# Reading a nanobody interface on a DinB family protein

A histidine, grouped with others on the target's helices, is the landmark of this site on a DinB family protein from Sphingobacteriaceae. The binder is a nanobody of 123 residues. All structures and binding outcomes here are computed, not measured.

Target sequence: MKSNPAKWSKKELLGHLIDSAANNHHRFVRARYEDVPTIFYDQNKWNELSHYNEMDPKQLIQFWVNYNKHLAFLMSFLSEDDLKRECKTANEQVYSLEFFCTDYVTHLEHHLHQLVDYD

Starting nanobody: QVQLQESGGGLVQAGGSLRLSCTASGRTFDSYVMGWFRQAPGKDREFVAAINWDGSITDNAGSVKGRFTISRDNAKNTVYLQMNSLKPEDTAVYYCAAGDDLGDGIFGPDAYWGQGTQVTVSS

Predicted structure:
Amino acid sequence: MKSNPAKWSKKELLGHLIDSAANNHHRFVRARYEDVPTIFYDQNKWNELSHYNEMDPKQLIQFWVNYNKHLAFLMSFLSEDDLKRECKTANEQVYSLEFFCTDYVTHLEHHLHQLVDYD
Amino acid sequence: QVQLQESGGGLVQAGGSLRLSCTASGRTFDSYVMGWFRQAPGKDREFVAAINWDGSITDNAGSVKGRFTISRDNAKNTVYLQMNSLKPEDTAVYYCAAGDDLGDGIFGPDAYWGQGTQVTVSS
Repeated sequence: MKSNPAKWSKKELLGHLIDSAANNHHRFVRARYEDVPTIFYDQNKWNELSHYNEMDPKQLIQFWVNYNKHLAFLMSFLSEDDLKRECKTANEQVYSLEFFCTDYVTHLEHHLHQLVDYD
Repeated sequence: QVQLQESGGGLVQAGGSLRLSCTASGRTFDSYVMGWFRQAPGKDREFVAAINWDGSITDNAGSVKGRFTISRDNAKNTVYLQMNSLKPEDTAVYYCAAGDDLGDGIFGPDAYWGQGTQVTVSS
């Protein structure tokens, strides 16, 4: 029986944050040398096909921690000119790297509050 | 899972105003980025406006910038689209959408959709 893709476990929620990091990793690098690259992903398919419920919880947490440290490191090298560079979403909307950095941090903070509230 | 219901559509003369509402039920409303899309007959559905969880970030399509304002009231589980200076070109079915974030969620296949509300702007 298929799992309900609209309802994520705690491990799947943390996995979603890893997937969000991966997609934004592409944005923070590719927008610096490609002209307005189209970067998006299917959140439900990535979560379903990543099998986060089958992962060791300690391994999952450590991966999330290390990946976010790496993204923070990459963001620290974005110049003012880099932040003005743009990416396109699936619906043809164009946003700056500054927008995506803000959106990423806000999205991360939002979901972390959800994870803490469910403990 | 969230269920969305739009209201406030109708017939209005060019230059007029309407306010659309979209009320969410099910999961917590403040967990979603909310948006409005529209689809005119024979055309693809197009983005109109989006607003993040607490309203601190909004975005509008260029064709409606300066005329439409998105807002939300999380206490009422409702997102609004204030449409001013309406033009016949704004005639469409307007859909409310909910997604996980502004960057990917609301623009992707994972978004939740309402049934739509018709807006007709006569000249």

Numbering runs sequentially along each chain, without an antibody scheme. Each step mutates the parent, the best design so far, and is compared with it.

## 1. Positions 104 and 109

Q: Does mutating aspartate 104 to methionine and proline 109 to lysine make the predicted association less stable?

A: Yes, and no reliable binding arrangement emerges. In the parent's CDR3, Asp104 forms a salt bridge with target Arg27, hydrogen-bonds to Asn23 and lies against Tyr41, while Pro109 rests on target Asp42. Losing the charge pair or proline's rigidity could be responsible, but their effects cannot be separated.

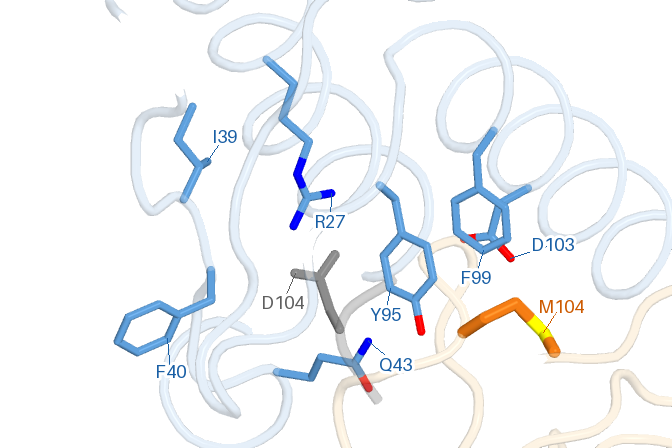
Aspartate 104 to methionine, overlaid on the parent's pose near target Arg27 and Ile39, with the old side chain gray, the new one orange and target residues blue. In every panel, a dashed line is a polar contact in that particular model; the text counts only contacts that most of the models share.

## 2. Position 102

Q: What would you expect from mutating leucine 102 to threonine?

A: Expect weaker binding, with no dependable pose. Leu102 in CDR3 leans on target Phe99, and its backbone hydrogen-bonds to target Asp103. The shorter, more polar threonine is probably a poor partner for that aromatic ring.

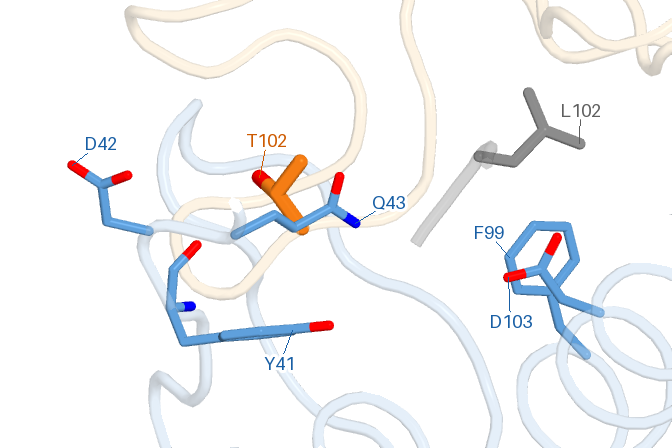
Leucine 102 to threonine, overlaid on the parent's pose near target Phe99 and Asp103.

## 3. Positions 31 and 107

Q: How is predicted binding affected by serine 31 to aspartate with phenylalanine 107 to histidine?

A: Very positively, and both mutations carry forward. In CDR1, Asp31 keeps serine's hydrogen bond to target Gln114. In CDR3, His107 keeps phenylalanine's packing on target Thr89, Asn91, Gln93 and Tyr95 and adds hydrogen bonds to Asn91 and Tyr95, although binder Asp104 loses its bond to Asn23. A polar ring plausibly suits this polar patch, but this step cannot divide the credit.

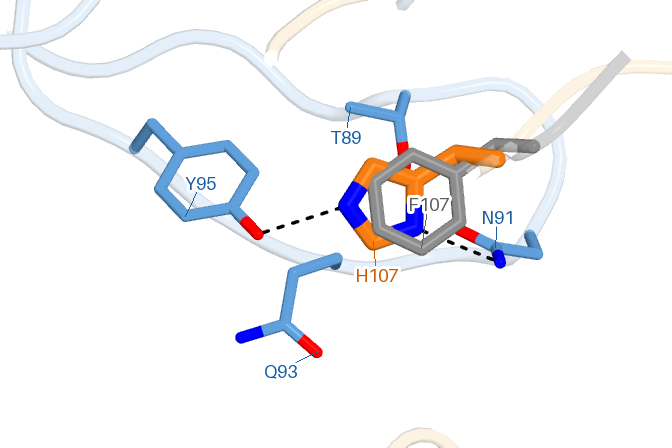
Phenylalanine 107 to histidine beside target Thr89, Asn91, Gln93 and Tyr95.

## 4. Position 110

Q: Is aspartate 110 to phenylalanine predicted to improve on the parent?

A: No, it is a large step backward, with no trustworthy pose. Asp110 in CDR3 sits near the like charge of target Asp42 and hydrogen-bonds to Asn44 and the backbone of Gln43 and Asn44. A bulky ring may not fit against this loop.

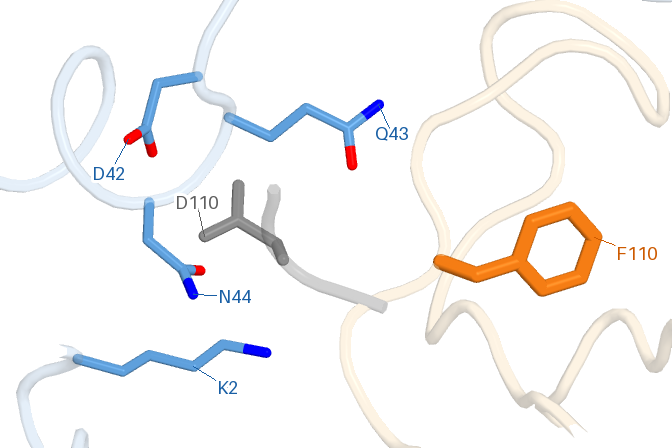
Aspartate 110 to phenylalanine, overlaid on the parent's pose near target Asp42, Gln43 and Asn44.

## 5. Position 107

Q: Does histidine 107 to aspartate destabilize the modelled complex?

A: Yes, greatly. Aspartate touches target Asn91 and bonds to its backbone, but gives up histidine's contacts with Thr89, Gln93 and Tyr95. Binder Asp104 gains contact with Gln43. Polarity without a ring seems insufficient here.

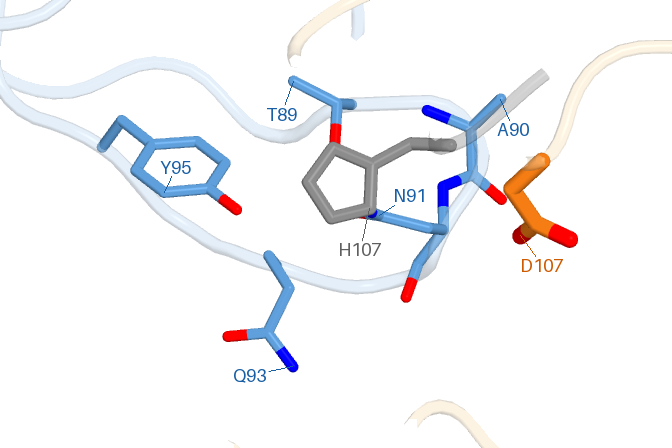
Histidine 107 to aspartate near target Asn91, Gln93 and Tyr95.

## 6. Position 103

Q: What should happen when glycine 103 becomes alanine?

A: Expect stronger binding, so this becomes the parent. The CDR3 residue keeps its backbone bond to target Asp103, adds one to Thr89, and now nestles against target Phe100 and Asp103. The methyl group probably fills a small gap and steadies the loop.

Elsewhere, binder Asp59 reaches target Phe99, binder Asp104 bonds to Thr89, and binder His107 trades Thr89 and Asn91 for Ala90.

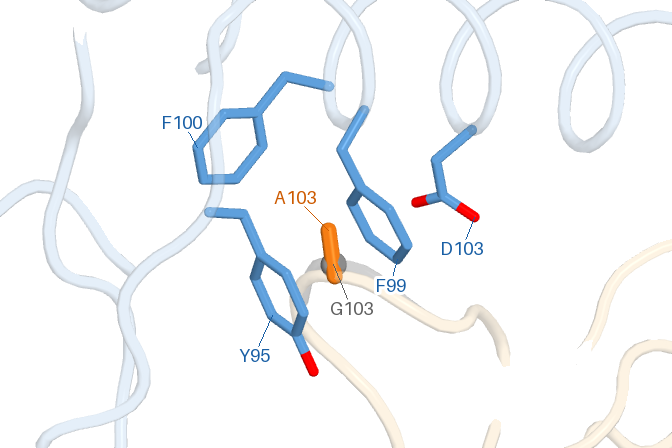
Glycine 103 to alanine near target Phe99, Phe100 and Asp103.

## 7. Position 107

Q: How does histidine 107 to phenylalanine affect predicted binding?

A: Very negatively. Phenylalanine still lies against target Gln93 and Tyr95, and exchanges Ala90 for Asn91, but cannot hydrogen-bond to Tyr95. Binder Ala103 loses its hold on target Thr89 and Asp103, and binder Asp59 leaves Phe99. This reversal suggests that histidine contributed to the gain in step 3.

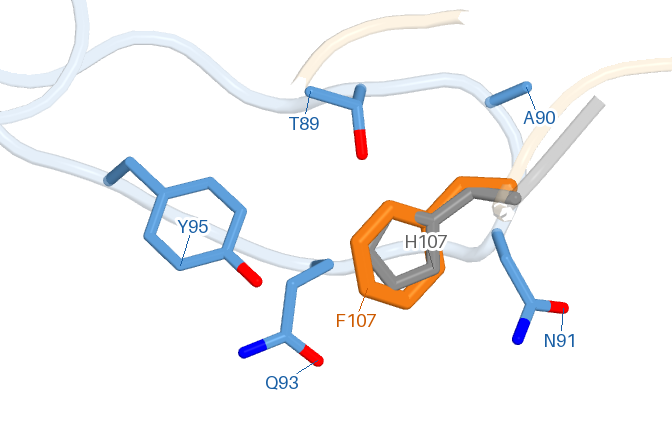
Histidine 107 to phenylalanine near target Asn91, Gln93 and Tyr95.

## 8. Position 109

Q: Is the proline 109 to tyrosine variant a predicted improvement?

A: No, it is a step backward. Tyrosine keeps proline's contact with target Asp42 and adds Phe40, while binder His107 regains Asn91. These contacts do not explain the decline, though proline may help shape CDR3.

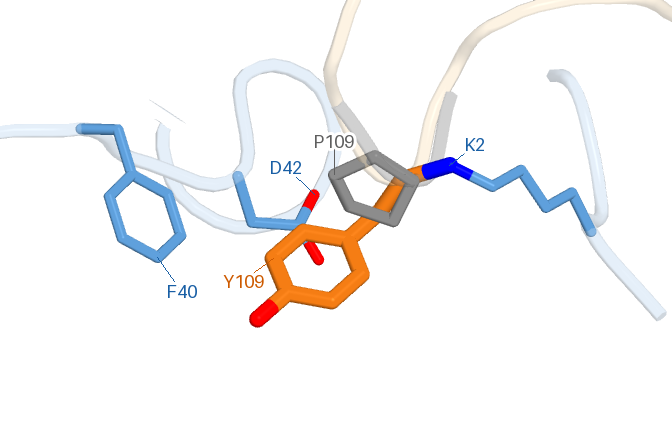
Proline 109 to tyrosine beside target Phe40 and Asp42.

## 9. Positions 30 and 103

Q: Do aspartate 30 to leucine and alanine 103 to leucine lower the computed stability of the complex?

A: Yes, sharply. Position 30 in CDR1 only grazes target His110 either way. Leu103 extends to target Tyr95 and Phe99 but loses alanine's backbone bonds to target Thr89 and Asp103. Binder Leu102 and Asp104 also lose hydrogen bonds, despite new contacts from binder Ile57 and His107. Leucine may wedge CDR3 outward, although neither mutation is tested alone.

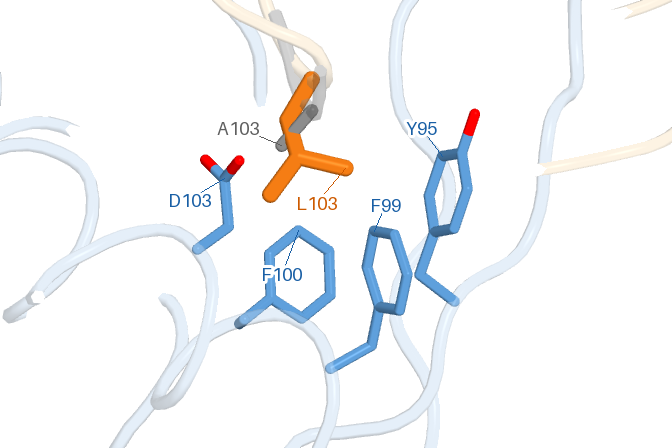
Alanine 103 to leucine among target Tyr95, Phe99, Phe100 and Asp103.

## 10. Positions 53 and 110

Q: What would you expect from tryptophan 53 to tyrosine with aspartate 110 to tyrosine?

A: Expect much weaker binding, and no convincing pose. In the parent's CDR2, Trp53 covers target Thr106, His107 and His110 and hydrogen-bonds to His110. Binder Asp110 bonds to the target's Gln43–Asn44 loop. Step 4 makes a ring at binder position 110 the likelier cause.

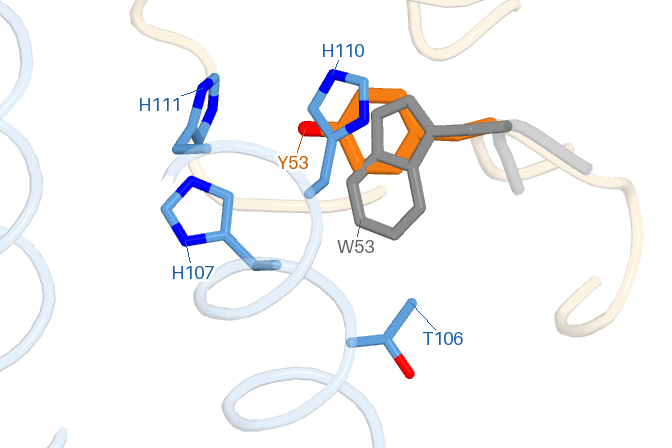
Tryptophan 53 to tyrosine near target Thr106, His107, His110 and His111.

## 11. Position 53

Q: How is predicted binding affected by tryptophan 53 to tyrosine alone?

A: Positively, and this is the new parent. Tyr53 stays against target Thr106 and His110, giving up tryptophan's contact with target His107 and hydrogen bond to His110. The backbone of binder Asp31 now bonds to His110 instead, so the smaller ring may let CDR1 settle in. This also points to binder Tyr110 as the problem in step 10.

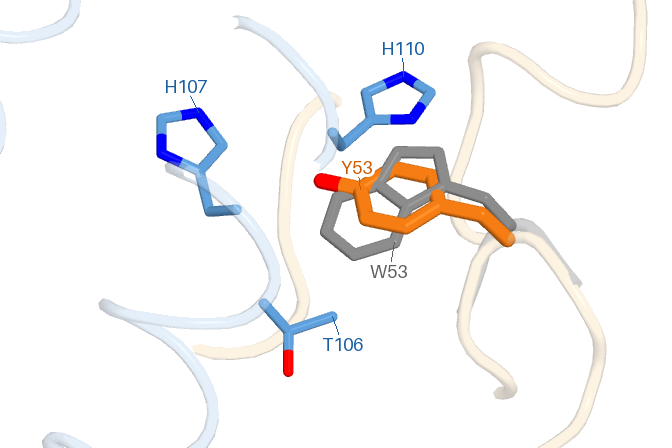
Tryptophan 53 to tyrosine beside target Thr106, His107 and His110.

## 12. Position 110

Q: Is aspartate 110 to alanine predicted to beat the parent?

A: No, they are roughly equal, and the parent stays. Alanine loses aspartate's hydrogen bonds and only brushes target Ser3, Gln43 and Asn44. Relief from repulsion with target Asp42 may offset that loss. The trouble with rings here therefore looks like a matter of bulk.

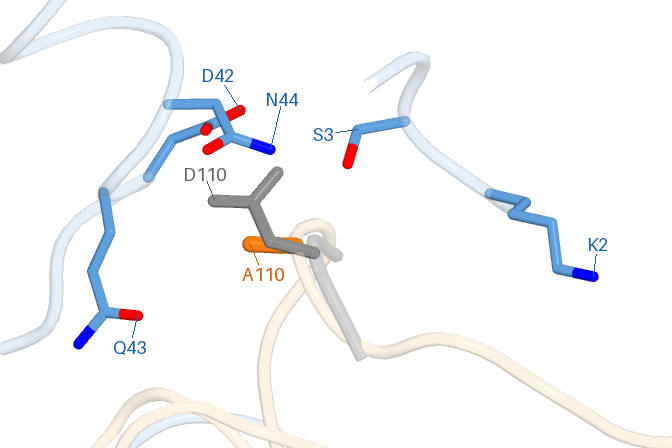
Aspartate 110 to alanine near target Asp42, Gln43 and Asn44.

## 13. Position 100

Q: Does aspartate 100 to serine make the predicted association less stable?

A: Yes, much less. Asp100 in CDR3 rests on target His16 and hydrogen-bonds to target His16, His107 and His111. Serine bonds only to Gln43, and new contacts from binder Tyr112 to target Asn4 and Pro5 do not compensate. The histidine cluster appears to need the carboxylate's reach and charge.

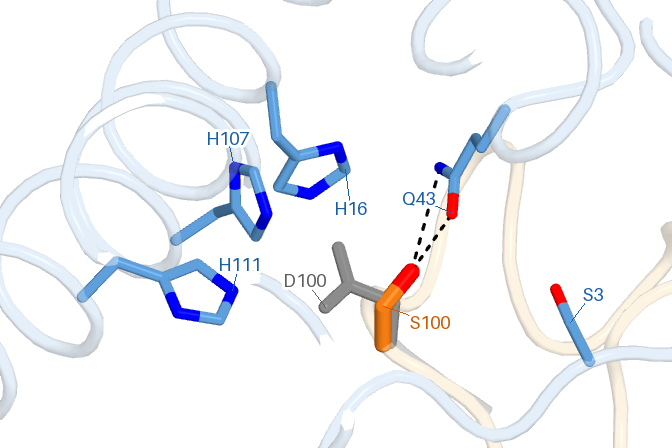
Aspartate 100 to serine near target His16, Gln43, His107 and His111.

## 14. Positions 32 and 101

Q: What should follow from tyrosine 32 to tryptophan with aspartate 101 to glutamate?

A: Expect far weaker binding. Neither residue at CDR1 position 32 holds a lasting target contact. Like aspartate, Glu101 in CDR3 bonds to target Gln43, touches target His107 and sits near the like charge of target Asp103. Binder Asp59 loses Phe99 and binder Asp104 loses Thr89, hinting at a shifted fit, but the mutated residues' own contacts leave the decline unexplained.

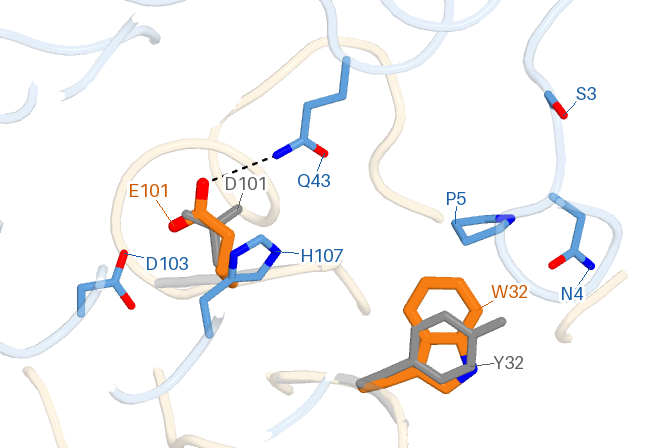
Aspartate 101 to glutamate and tyrosine 32 to tryptophan, with target Asn4, Gln43, Asp103 and His107.

## 15. Position 112

Q: How does tyrosine 112 to tryptophan affect predicted binding?

A: It hardly does, so the parent is retained. Tyr112 in CDR3 has no persistent target contact, whereas tryptophan reaches target Asn4. This peripheral contact seems to add little.

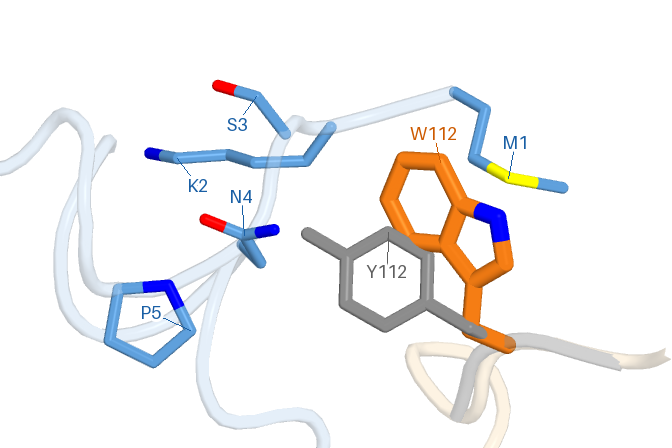
Tyrosine 112 to tryptophan near target Ser3, Asn4 and Pro5.

## 16. Position 108

Q: Is glycine 108 to isoleucine a predicted improvement?

A: No, it sets the design back. Gly108 in CDR3 skims target Ala90, while isoleucine skims the Tyr41–Asn44 loop. Binder Tyr32 and His107 gain hydrogen bonds, but binder Asp59, Asp104 and Pro109 lose Phe99, Thr89 and Asp42, respectively. A branched side chain may distort a turn that glycine allows.

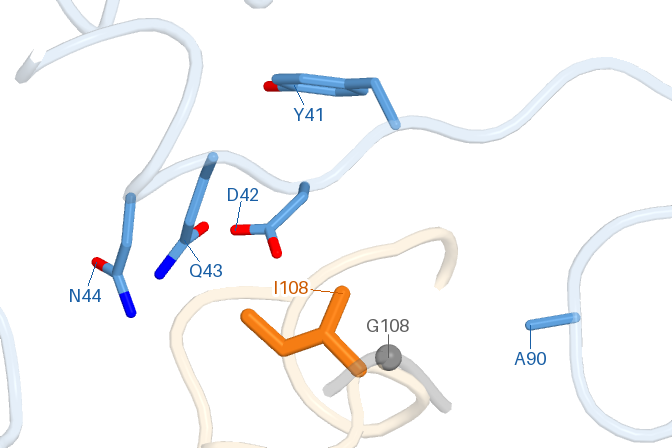
Glycine 108 to isoleucine near target Tyr41, Asp42, Gln43, Asn44 and Ala90.

## 17. Position 107

Q: Does histidine 107 to tyrosine destabilize the modelled association?

A: Yes. Tyrosine keeps histidine's contacts, including the hydrogen bond to target Tyr95, and adds Thr89 and Asn91. However, binder Asp59 loses Phe99, binder Ala103 stops packing on target Asp103, and binder Asp104 loses Thr89. The larger ring probably displaces its neighbors.

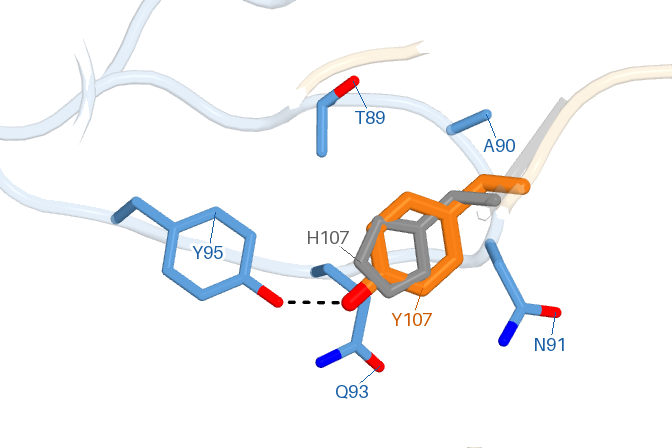
Histidine 107 to tyrosine among target Thr89, Ala90, Asn91, Gln93 and Tyr95.

## 18. Position 109

Q: What would you expect from proline 109 to phenylalanine?

A: Expect weaker binding. Phenylalanine adds target Phe40 and Tyr41 to proline's contact with Asp42, and the backbone of binder His107 bonds to Asn91. As in step 8, wider contact brings no benefit, perhaps because proline's backbone constraint matters more.

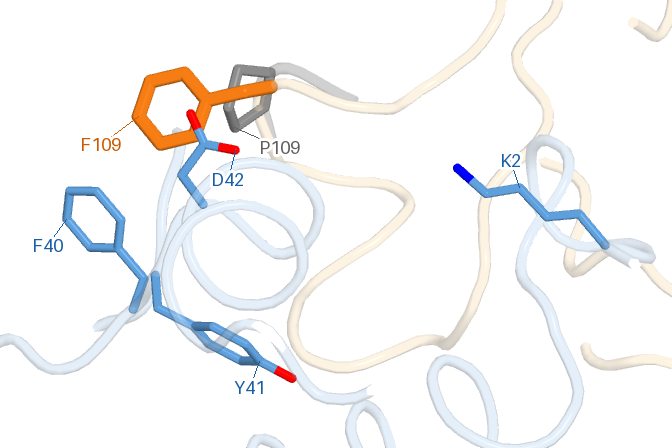
Proline 109 to phenylalanine beside target Phe40, Tyr41 and Asp42.

## What this target wants

The best design comes from step 11 and combines serine 31 to aspartate, tryptophan 53 to tyrosine, glycine 103 to alanine and phenylalanine 107 to histidine. It is predicted to bind far better than the starting nanobody, with a confidently modelled interface.

Final nanobody: QVQLQESGGGLVQAGGSLRLSCTASGRTFDDYVMGWFRQAPGKDREFVAAINYDGSITDNAGSVKGRFTISRDNAKNTVYLQMNSLKPEDTAVYYCAAGDDLADGIHGPDAYWGQGTQVTVSS

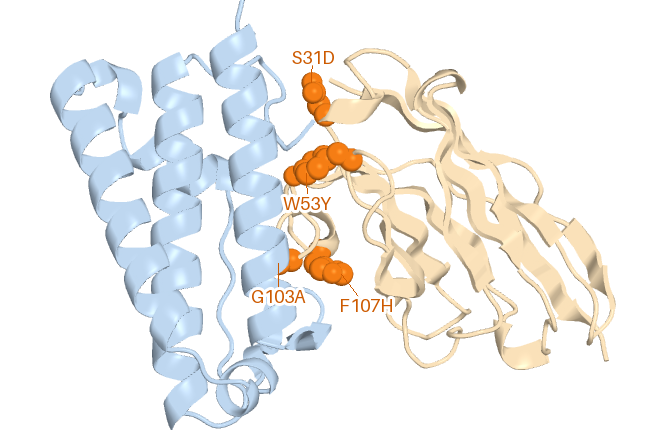
The whole final complex, with the target pale blue, the binder pale orange and side chains that differ from the start as orange spheres.

The predictions favor an interface carried by CDR3. Binder position 100 wants aspartate facing target His16, His107 and His111. Position 102 favors hydrophobic leucine against target Phe99, and position 103 a small methyl group against target Phe100. Position 107 does best with histidine, a compact ring that can hydrogen-bond to target Tyr95. In CDR2, tyrosine at 53 suits target Thr106 and His110. Binder Asp31 and Asp104 pair with target Gln114 and Arg27, respectively, though neither is tested alone.

The models also favor keeping binder Gly108 and Pro109, and a small residue, aspartate or alanine, at 110. They argue against aromatic rings at binder positions 109 and 110, larger or ringless side chains at 107, and probably bulk at 103. Extra contact often accompanies weaker predicted binding here, so side chains that preserve the seating of CDR3 look the safer choice.